# Nanobody variants against a Pontibacillus NERD domain protein

The surface this nanobody covers on the NERD domain-containing protein from Pontibacillus is made up of one face of a helix, the neighboring strands and several loops. The helix and strands supply hydrophobic side chains, while acidic residues lie along the helix and in the loops.

Target sequence: MNSLTDNIKNWAKDTAGKVKQRLEEHAAYSKMKVEEVAEMVLNHESTEHKRHEYVGVVLHDYHLRLGDTDLLLETKGDKDLYILECKVIQRGHLIGEFQSWDKRKNVLDSMRVPAFIKERD

Starting nanobody (VHH): EVQLVESGGGVVQPGGSLRLSCAASGFTIRRKIMYWYRQAAGIERELIASILPSGSTYYVDSVKGRFTISRDNSENTMYLQMNSLRAEDTGLYYCATYGFRDYIFRLVWGQGTLVTVSS

In silico complex, binder last:
């Protein structure tokens, strides 16, 4: 049970945390094309990979952790790799997402990433 | 247009050496993982070596210690140095990388260069 005072304190704490995070985001974010993010994940030596085979369908899940950021990629197929989904998660928060099957959620081919990811070039 | 052209193949005796080249055009290899495959008669193409953008390399056991993959980003060219060649290394050698279209990564191949190791 929360009192009004507790709710105000929670809002202030949450707001300060969100403001700090947005300032860090403003200073530290860039955009990359989904192709570039996916290629980085596929080409990185530290990427963890799991292959799942269902009846007639092969899925690949890839996970790359760089610093505080998780890059998740899911593809279909063994020879040709069709991107199904790509996610950028920083400190547990989804900051970028692409889903090839849902045009409402992937209006643009670009994804928000932490700037240090793009600066690795 | 994206293009890969292999060269440097030829006839060599067992124990000999060859250096293969893979010249890329229409894209830069700097950010690409690059692959060498080989194909012996009647067999599917097999991956034999790869090199990451970081410079890290992978080799199948049958060529490890004898083959060295490298890249020269300024020349946009990848190489395969093949030493201590054996009869079983005979085949058509392809370089490859992933191309991208319509959210599909698909391997793009060169035409291949023939390596014959004959006793």
């Amino acid at each position: 049970m929360n009192s009004l005072t507790d709710n105000i304190k929670n809002w202030a704490k949450d707001t300060a945390g969100k403001v700090k995070q947005r300032l860090e985001e403003h200073a530290a974010y860039s955009k990359m094309k989904v192709e570039e993010v996916a290629e980085m994940v596929l080409n990185h030596e530290s990427t963890e990979h799991k292959r799942h085979e269902y009846v007639g369908v092969v899925l690949h899940d890839y996970h790359l952790r760089l610093g505080d950021t998780d890059l998740l990629l899911e593809t279909k197929g063994d020879k040709d790799l069709y991107i199904l989904e790509c996610k950028v998660i920083q400190r547990g928060h989804l900051i970028g997402e692409f889903q090839s099957w849902d045009k409402r959620k992937n209006v643009l081919d670009s994804m928000r990433v932490p700037a240090f990811i793009k600066e690795r070039d | 247009e994206v293009q890969l052209v292999e060269s440097g193949g030829g006839v060599v005796q067992p124990g000999g050496s060859l250096r293969l080249s893979c010249a890329a055009s229409g894209f830069t290899i700097r950010r690409k993982i690059m692959y060498w495959y080989r194909q012996a008669a009647g067999i599917e193409r097999e991956l034999i070596a790869s090199i990451l953008p970081s410079g890290s390399t992978y080799y199948v056991d049958s060529v490890k210690g004898r083959f060295t993959i490298s890249r020269d980003n300024s020349e946009n060219t990848m190489y395969l140095q093949m030493n201590s060649l054996r009869a079983e290394d005979t085949g058509l050698y392809y370089c490859a990388t992933y191309g991208f279209r319509d959210y599909i990564f698909r391997l793009v191949w060169g035409q291949g260069t023939l390596v014959t190791v004959s006793s």

Every structure and outcome here is a computed prediction, and no binding has been measured. Numbering runs sequentially along each chain and follows no antibody scheme.

At the start, CDR3 lies against the target's L81 to I83 strand and the helix from V34 to L42. CDR1 meets target E39, N43 and D121, and CDR2 sits at target N43 and E45. Each candidate makes one change to the incumbent, meaning the best design so far, and is compared with it.

## Y103L

Predicted effect on affinity, Y103L: detrimental. This CDR3 tyrosine rests against target V34, Y82, F98 and D109, hydrogen bonds to D109 and pairs its backbone with that of I83. The leucine candidate cannot be placed reliably, so its contacts are unknown, but a smaller, branched side chain plausibly covers this patch less well than a ring. Y103 stays.

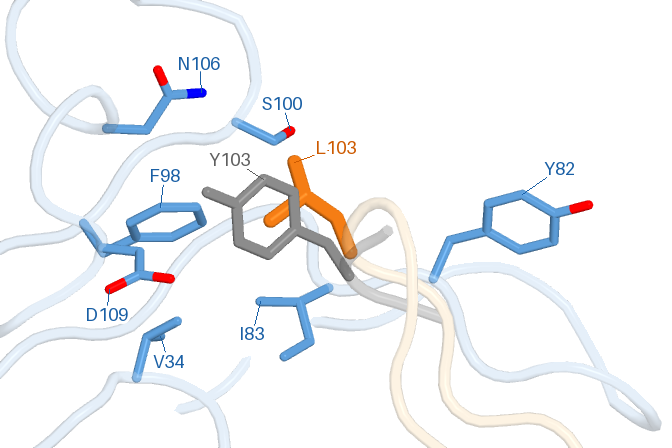
Y103L near target V34, Y82, I83, F98 and D109, with the old side chain gray, the new one orange and target residues blue. Here and below, any dashes link polar atoms that lie close in one sampled model; the text follows the consensus of the predictions, so the two can differ.

## L52A

It would seem that L52A leaves predicted affinity lower. In CDR2, L52 leans on target E45, and with alanine the model settles on no dependable complex. A lone methyl group is probably too short to reach that loop, and the starting design remains the incumbent.

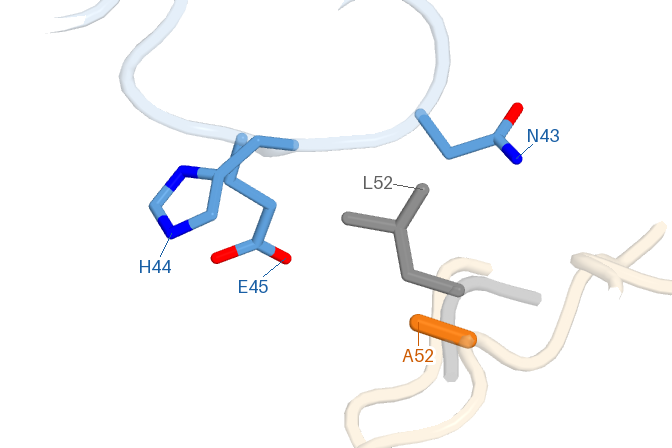
L52A beside target N43, H44 and E45.

## L52R

If L52R is made, binding is predicted to be far better. Arginine keeps leucine's contact with target E45 and adds a hydrogen bond to the backbone of target N43, although binder I104 loses touch with target D80. A long, positively charged hydrogen bond donor would suit a loop offering both an acid and backbone carbonyls. This candidate becomes the incumbent.

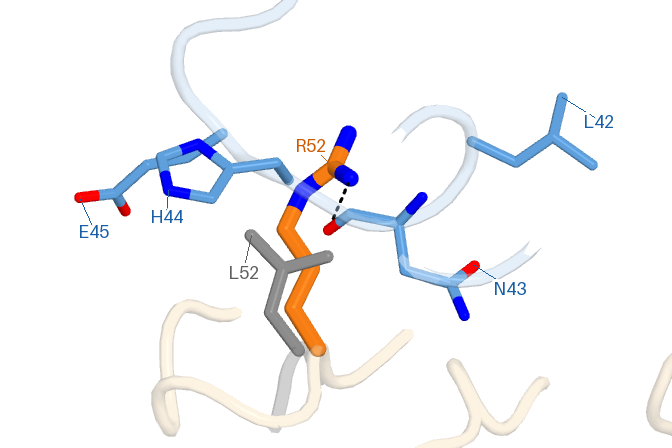
L52R beside target L42, N43, H44 and E45.

## I33Y

With I33Y, the binder's modelled hold on the target is much looser. Either residue at this CDR1 position touches target N43, but with tyrosine, binder P53 no longer does. The larger ring may push CDR2 away, a cost that extra CDR3 contacts with target D80, Y82 and S100 do not offset. I33 is kept.

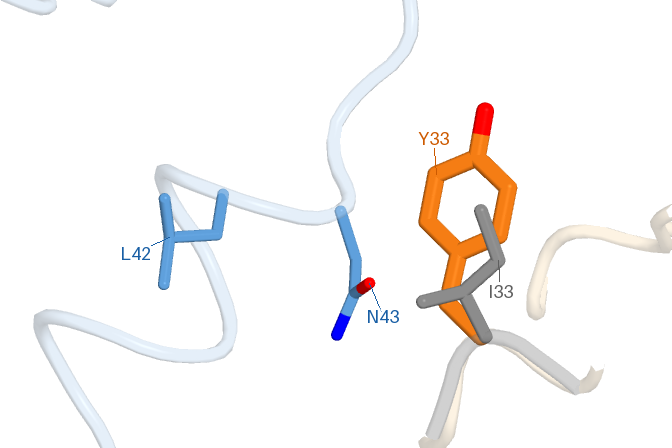
I33Y next to target L42 and N43.

## F105D

The expected effect of F105D on affinity is severely detrimental. F105 in CDR3 nestles among target A38, E39, L42 and I83, with a backbone hydrogen bond to L81. Aspartate yields no trustworthy binding arrangement. The likely trouble is that it removes a broad hydrophobic surface and puts a negative charge near target E39. The incumbent stands.

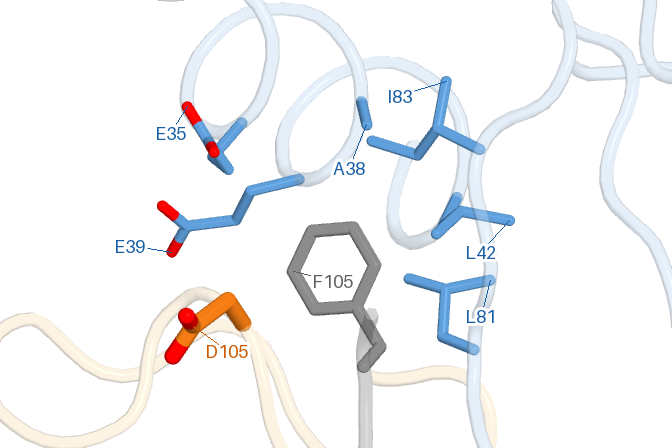
F105D among target A38, E39, L42, L81 and I83.

## R52S

R52S would seem to leave computed affinity far lower. The incumbent's arginine reaches both target E45 and the N43 backbone, whereas the serine candidate cannot be positioned with any certainty. Taken with alanine, this suggests that CDR2 needs length here and that a small polar group is no substitute. R52 carries forward.

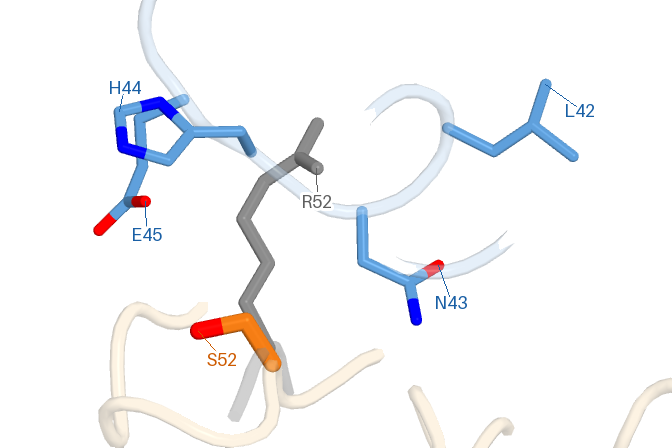
R52S alongside target L42 through E45.

## F100R

Make F100R, and binding is expected to be far poorer. In CDR3, F100 lies against target E35, so an opposite charge might look attractive, yet the model finds no convincing way to seat this candidate. The site also borders target I83 and may call for a nonpolar side chain despite the nearby acids. The change is dropped.

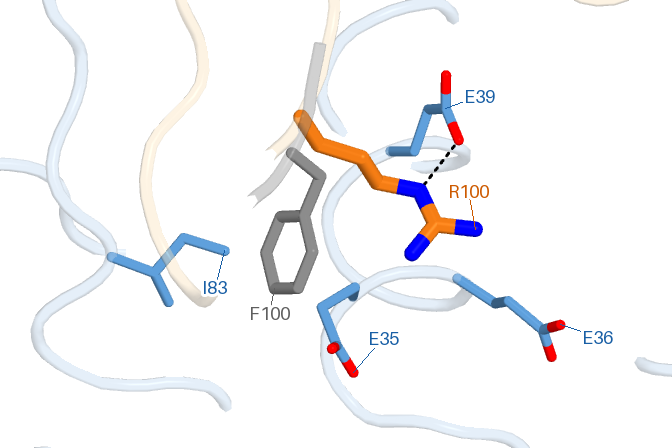
F100R near target E35, E36, E39 and I83.

## F105L

The change is F105L, and the predicted hold is looser. Leucine preserves the backbone bond to target L81 and the contact with I83, but gives up the ring's contacts with A38, E39 and L42 on the helix. CDR2 also loses contacts with target N43 and E45, while binder Y103 gains some elsewhere. Hydrophobic character alone appears insufficient to span helix and strand, and F105 stays.

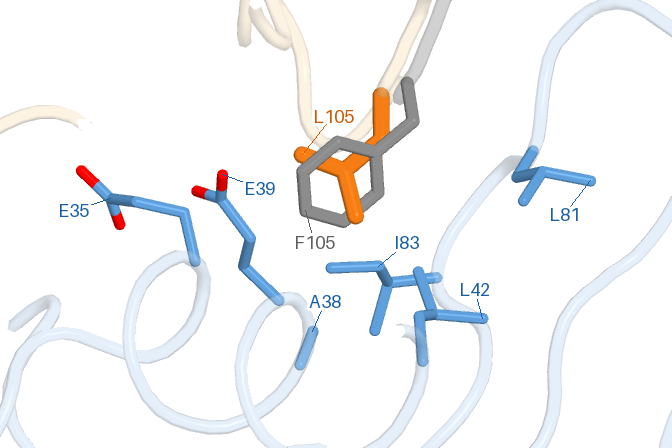
F105L with target A38, E39, L42, L81 and I83.

## I104L

Effect on affinity, I104L: essentially none expected. This CDR3 isoleucine touches target Y82, and leucine touches both Y82 and D80. Binder Y103 picks up target Y82 and S100, while binder Y98 loses target L81. The two similarly sized side chains look interchangeable, and the incumbent keeps I104.

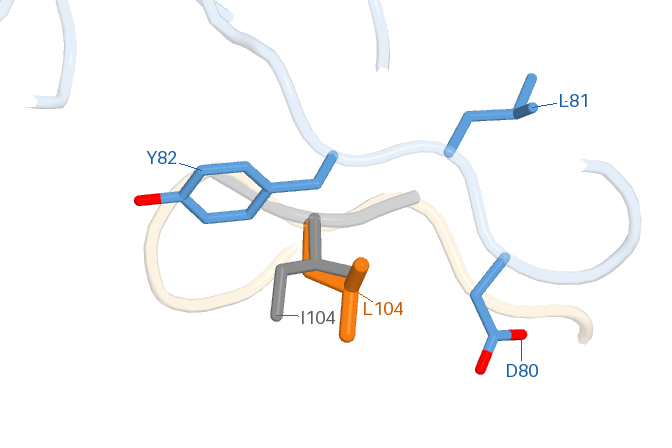
I104L beside target D80, L81 and Y82.

## S56N

It would seem that S56N leaves modelled affinity about where it was. Serine and asparagine each hydrogen bond from CDR2 to target E45, which probably accounts for the tie. A new contact between binder S54 and the same glutamate brings no evident advantage, and S56 is retained.

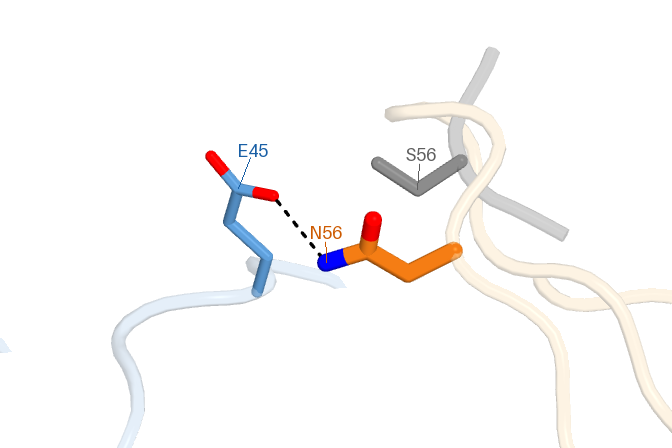
S56N next to target E45.

## F100L

If F100L is made, the prediction is for better binding. Where the incumbent's phenylalanine touches only target E35, leucine touches E35 and I83, suggesting a more comfortable fit between helix and strand.

The rest of the interface shifts too. Binder I33 gains a backbone hydrogen bond to target N43, and binder S54 and Y98 meet target E45 and L42, respectively. Meanwhile, binder R52 and P53 lose their links to N43, and S56 its bond to E45, so the benefit may not be purely local. The new incumbent carries R52 and L100.

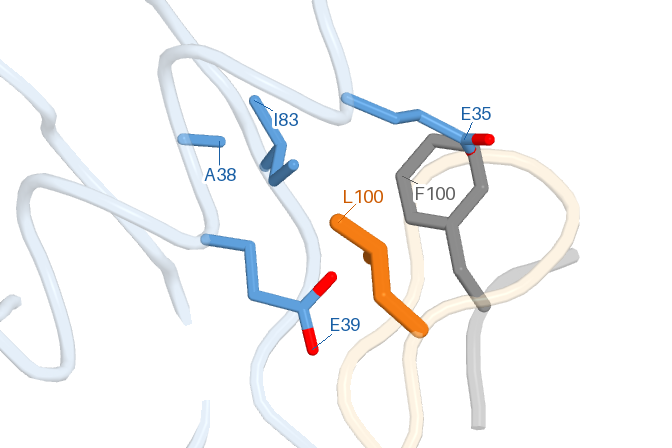
F100L among target E35, A38, E39 and I83.

## Y98K

With Y98K, the computed grip on the target is far looser. The binder's Y98, in CDR3, rests on target L42 and L81 and hydrogen bonds to the K79 backbone. Lysine only grazes target E39 and L81, and binder Y103 and F105 lose some of their packing as well. A flexible, charged chain seems a poor cover for two leucines. Y98 remains.

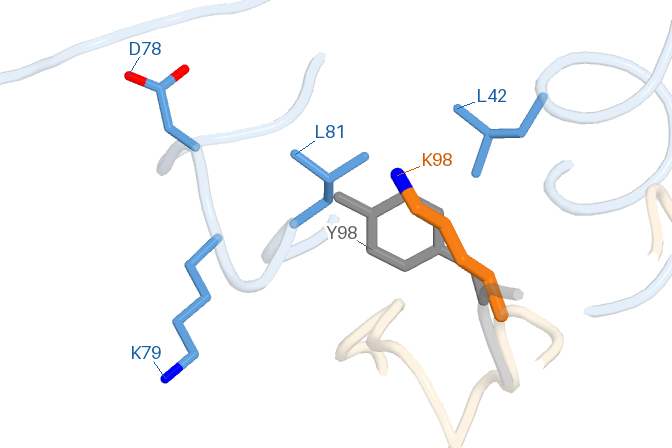
Y98K near target L42, D78, K79 and L81.

## Y103N

The predicted effect of Y103N on affinity is detrimental. In the current incumbent, Y103 contacts target V34, E35, I83 and F98, and its backbone bonds to E35 and I83. Asparagine holds on to I83 alone, by contact and backbone pairing. As with leucine here, the missing ring is the likely cost, and tyrosine is kept.

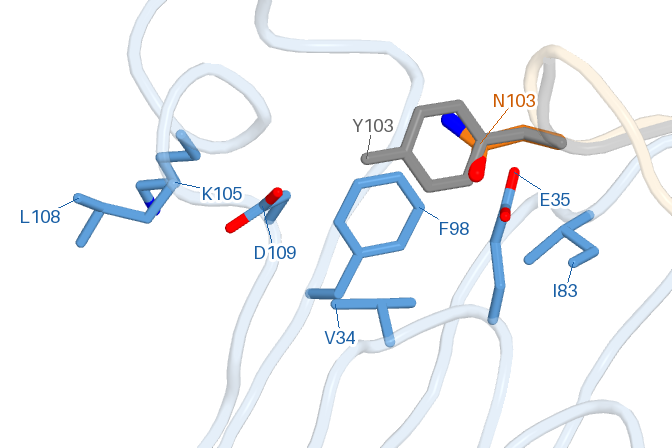
Y103N with target V34, E35, I83, F98 and D109.

## I33D

I33D appears to leave predicted affinity much lower. The backbone hydrogen bond to target N43 survives, but isoleucine's packing against that residue is gone, as is the bond from binder Y98 to target K79. An added acid may also be unwelcome on this acidic surface. Together with tyrosine, this points to a medium-sized nonpolar residue, and I33 stays.

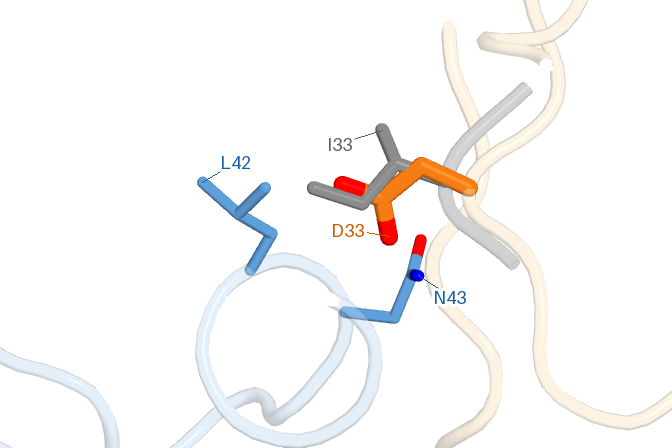
I33D beside target L42 and N43.

## I104F

If I104F is made, binding is expected to be much poorer. Isoleucine sits against target Y82, while phenylalanine gives no reliable complex to inspect. Since leucine is tolerated, the ring's bulk or shape may disturb this stretch of CDR3, where the residues on either side pair with the target strand. The incumbent is unchanged.

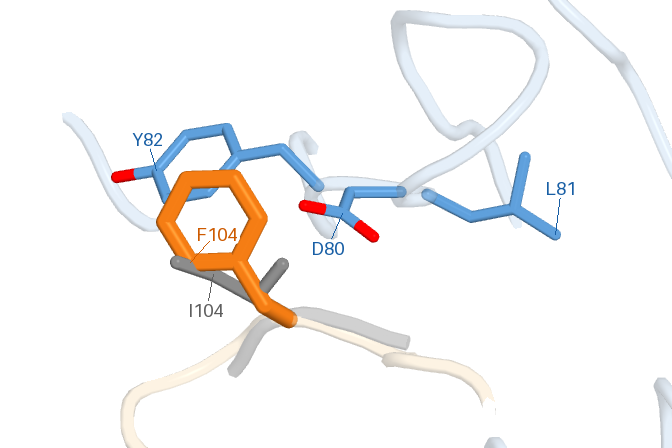
I104F alongside target D80, L81 and Y82.

## S54G

The change is S54G, and the modelled hold is tighter. Serine simply touches target E45, but with glycine, the backbones of binder G54, G55 and S56 all hydrogen bond to it. Binder P53 also regains target N43. Glycine's conformational freedom plausibly lets the CDR2 turn direct its amide groups at the carboxylate. G54 joins R52 and L100 in the incumbent.

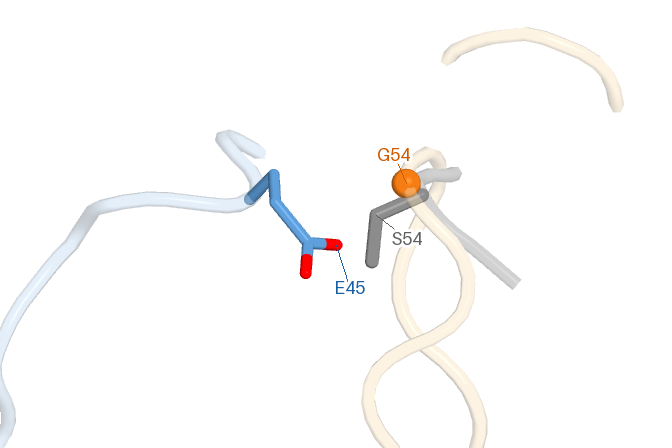
S54G next to target E45.

## F105L on the current incumbent

Computed effect on affinity, F105L in this background: strongly detrimental. Leucine keeps target L42 and L81, including the backbone bond, but loses A38, E39 and I83. Binder Y103 also stops packing against I83, and new contacts elsewhere with target L42, K79 and D109 do not compensate. Again leucine seems too small for the site, and F105 is retained.

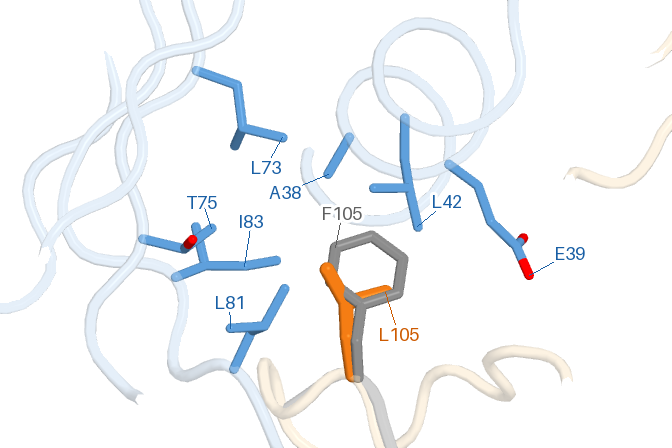
F105L amid target A38, E39, L42, L73, L81 and I83.

## Y103F

It would seem that Y103F leaves predicted affinity roughly unchanged. Phenylalanine reproduces tyrosine's contacts with target V34, E35, I83 and F98, along with the backbone bonds to E35 and I83. Set against leucine and asparagine, this implies that the ring matters and the hydroxyl is dispensable. The incumbent keeps Y103.

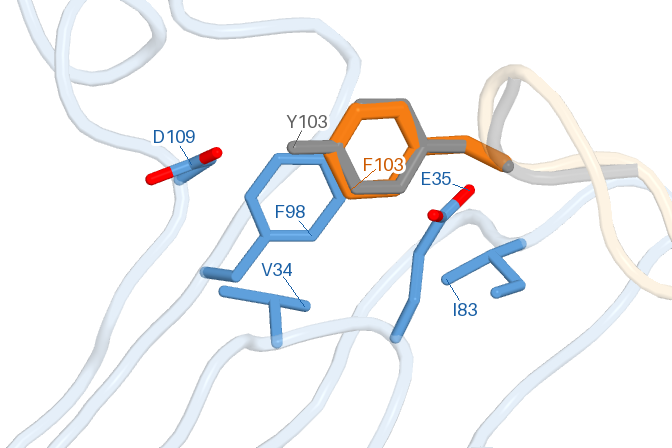
Y103F near target V34, E35, I83, F98 and D109.

## The best design and what this target favors

The best design combines L52R, S54G and F100L. It is predicted to bind far better than the starting nanobody, and its interface is modelled with confidence.

Final sequence: EVQLVESGGGVVQPGGSLRLSCAASGFTIRRKIMYWYRQAAGIERELIASIRPGGSTYYVDSVKGRFTISRDNSENTMYLQMNSLRAEDTGLYYCATYGLRDYIFRLVWGQGTLVTVSS

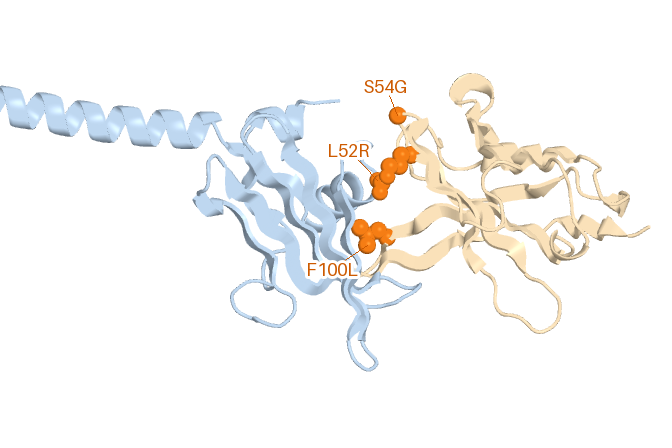
The whole final complex, with the target pale blue, the binder pale orange and the side chains that differ from the start as orange spheres.

The predictions favor a CDR3 that pairs its backbone with target L81 and I83 while covering the surrounding nonpolar surface. On the binder, that means phenylalanine at 105 to span helix and strand, tyrosine or phenylalanine at 103, and tyrosine at 98 over target L42 and L81. Aliphatic residues do best at the positions between them, with leucine at 100 and isoleucine or leucine at 104.

Around target N43 to E45, the predictions favor isoleucine at binder position 33, a long arginine at 52 and a glycine at 54, with the CDR2 backbone bonding to the glutamate. Serine and asparagine serve about equally at 56. Binder K32 and R106 form salt bridges with target E39 and D80, and binder R31 meets target D121, though no candidate tests their importance.

The models argue against short side chains at binder position 52, aromatic bulk at 33 or 104, and losing the ring at 103 or 105. They also disfavor aspartate at 33 or 105, lysine at 98 and arginine at 100. Acidic as this target surface is, added positive charge is favored at its E45 loop and disfavored where CDR3 covers hydrophobic residues.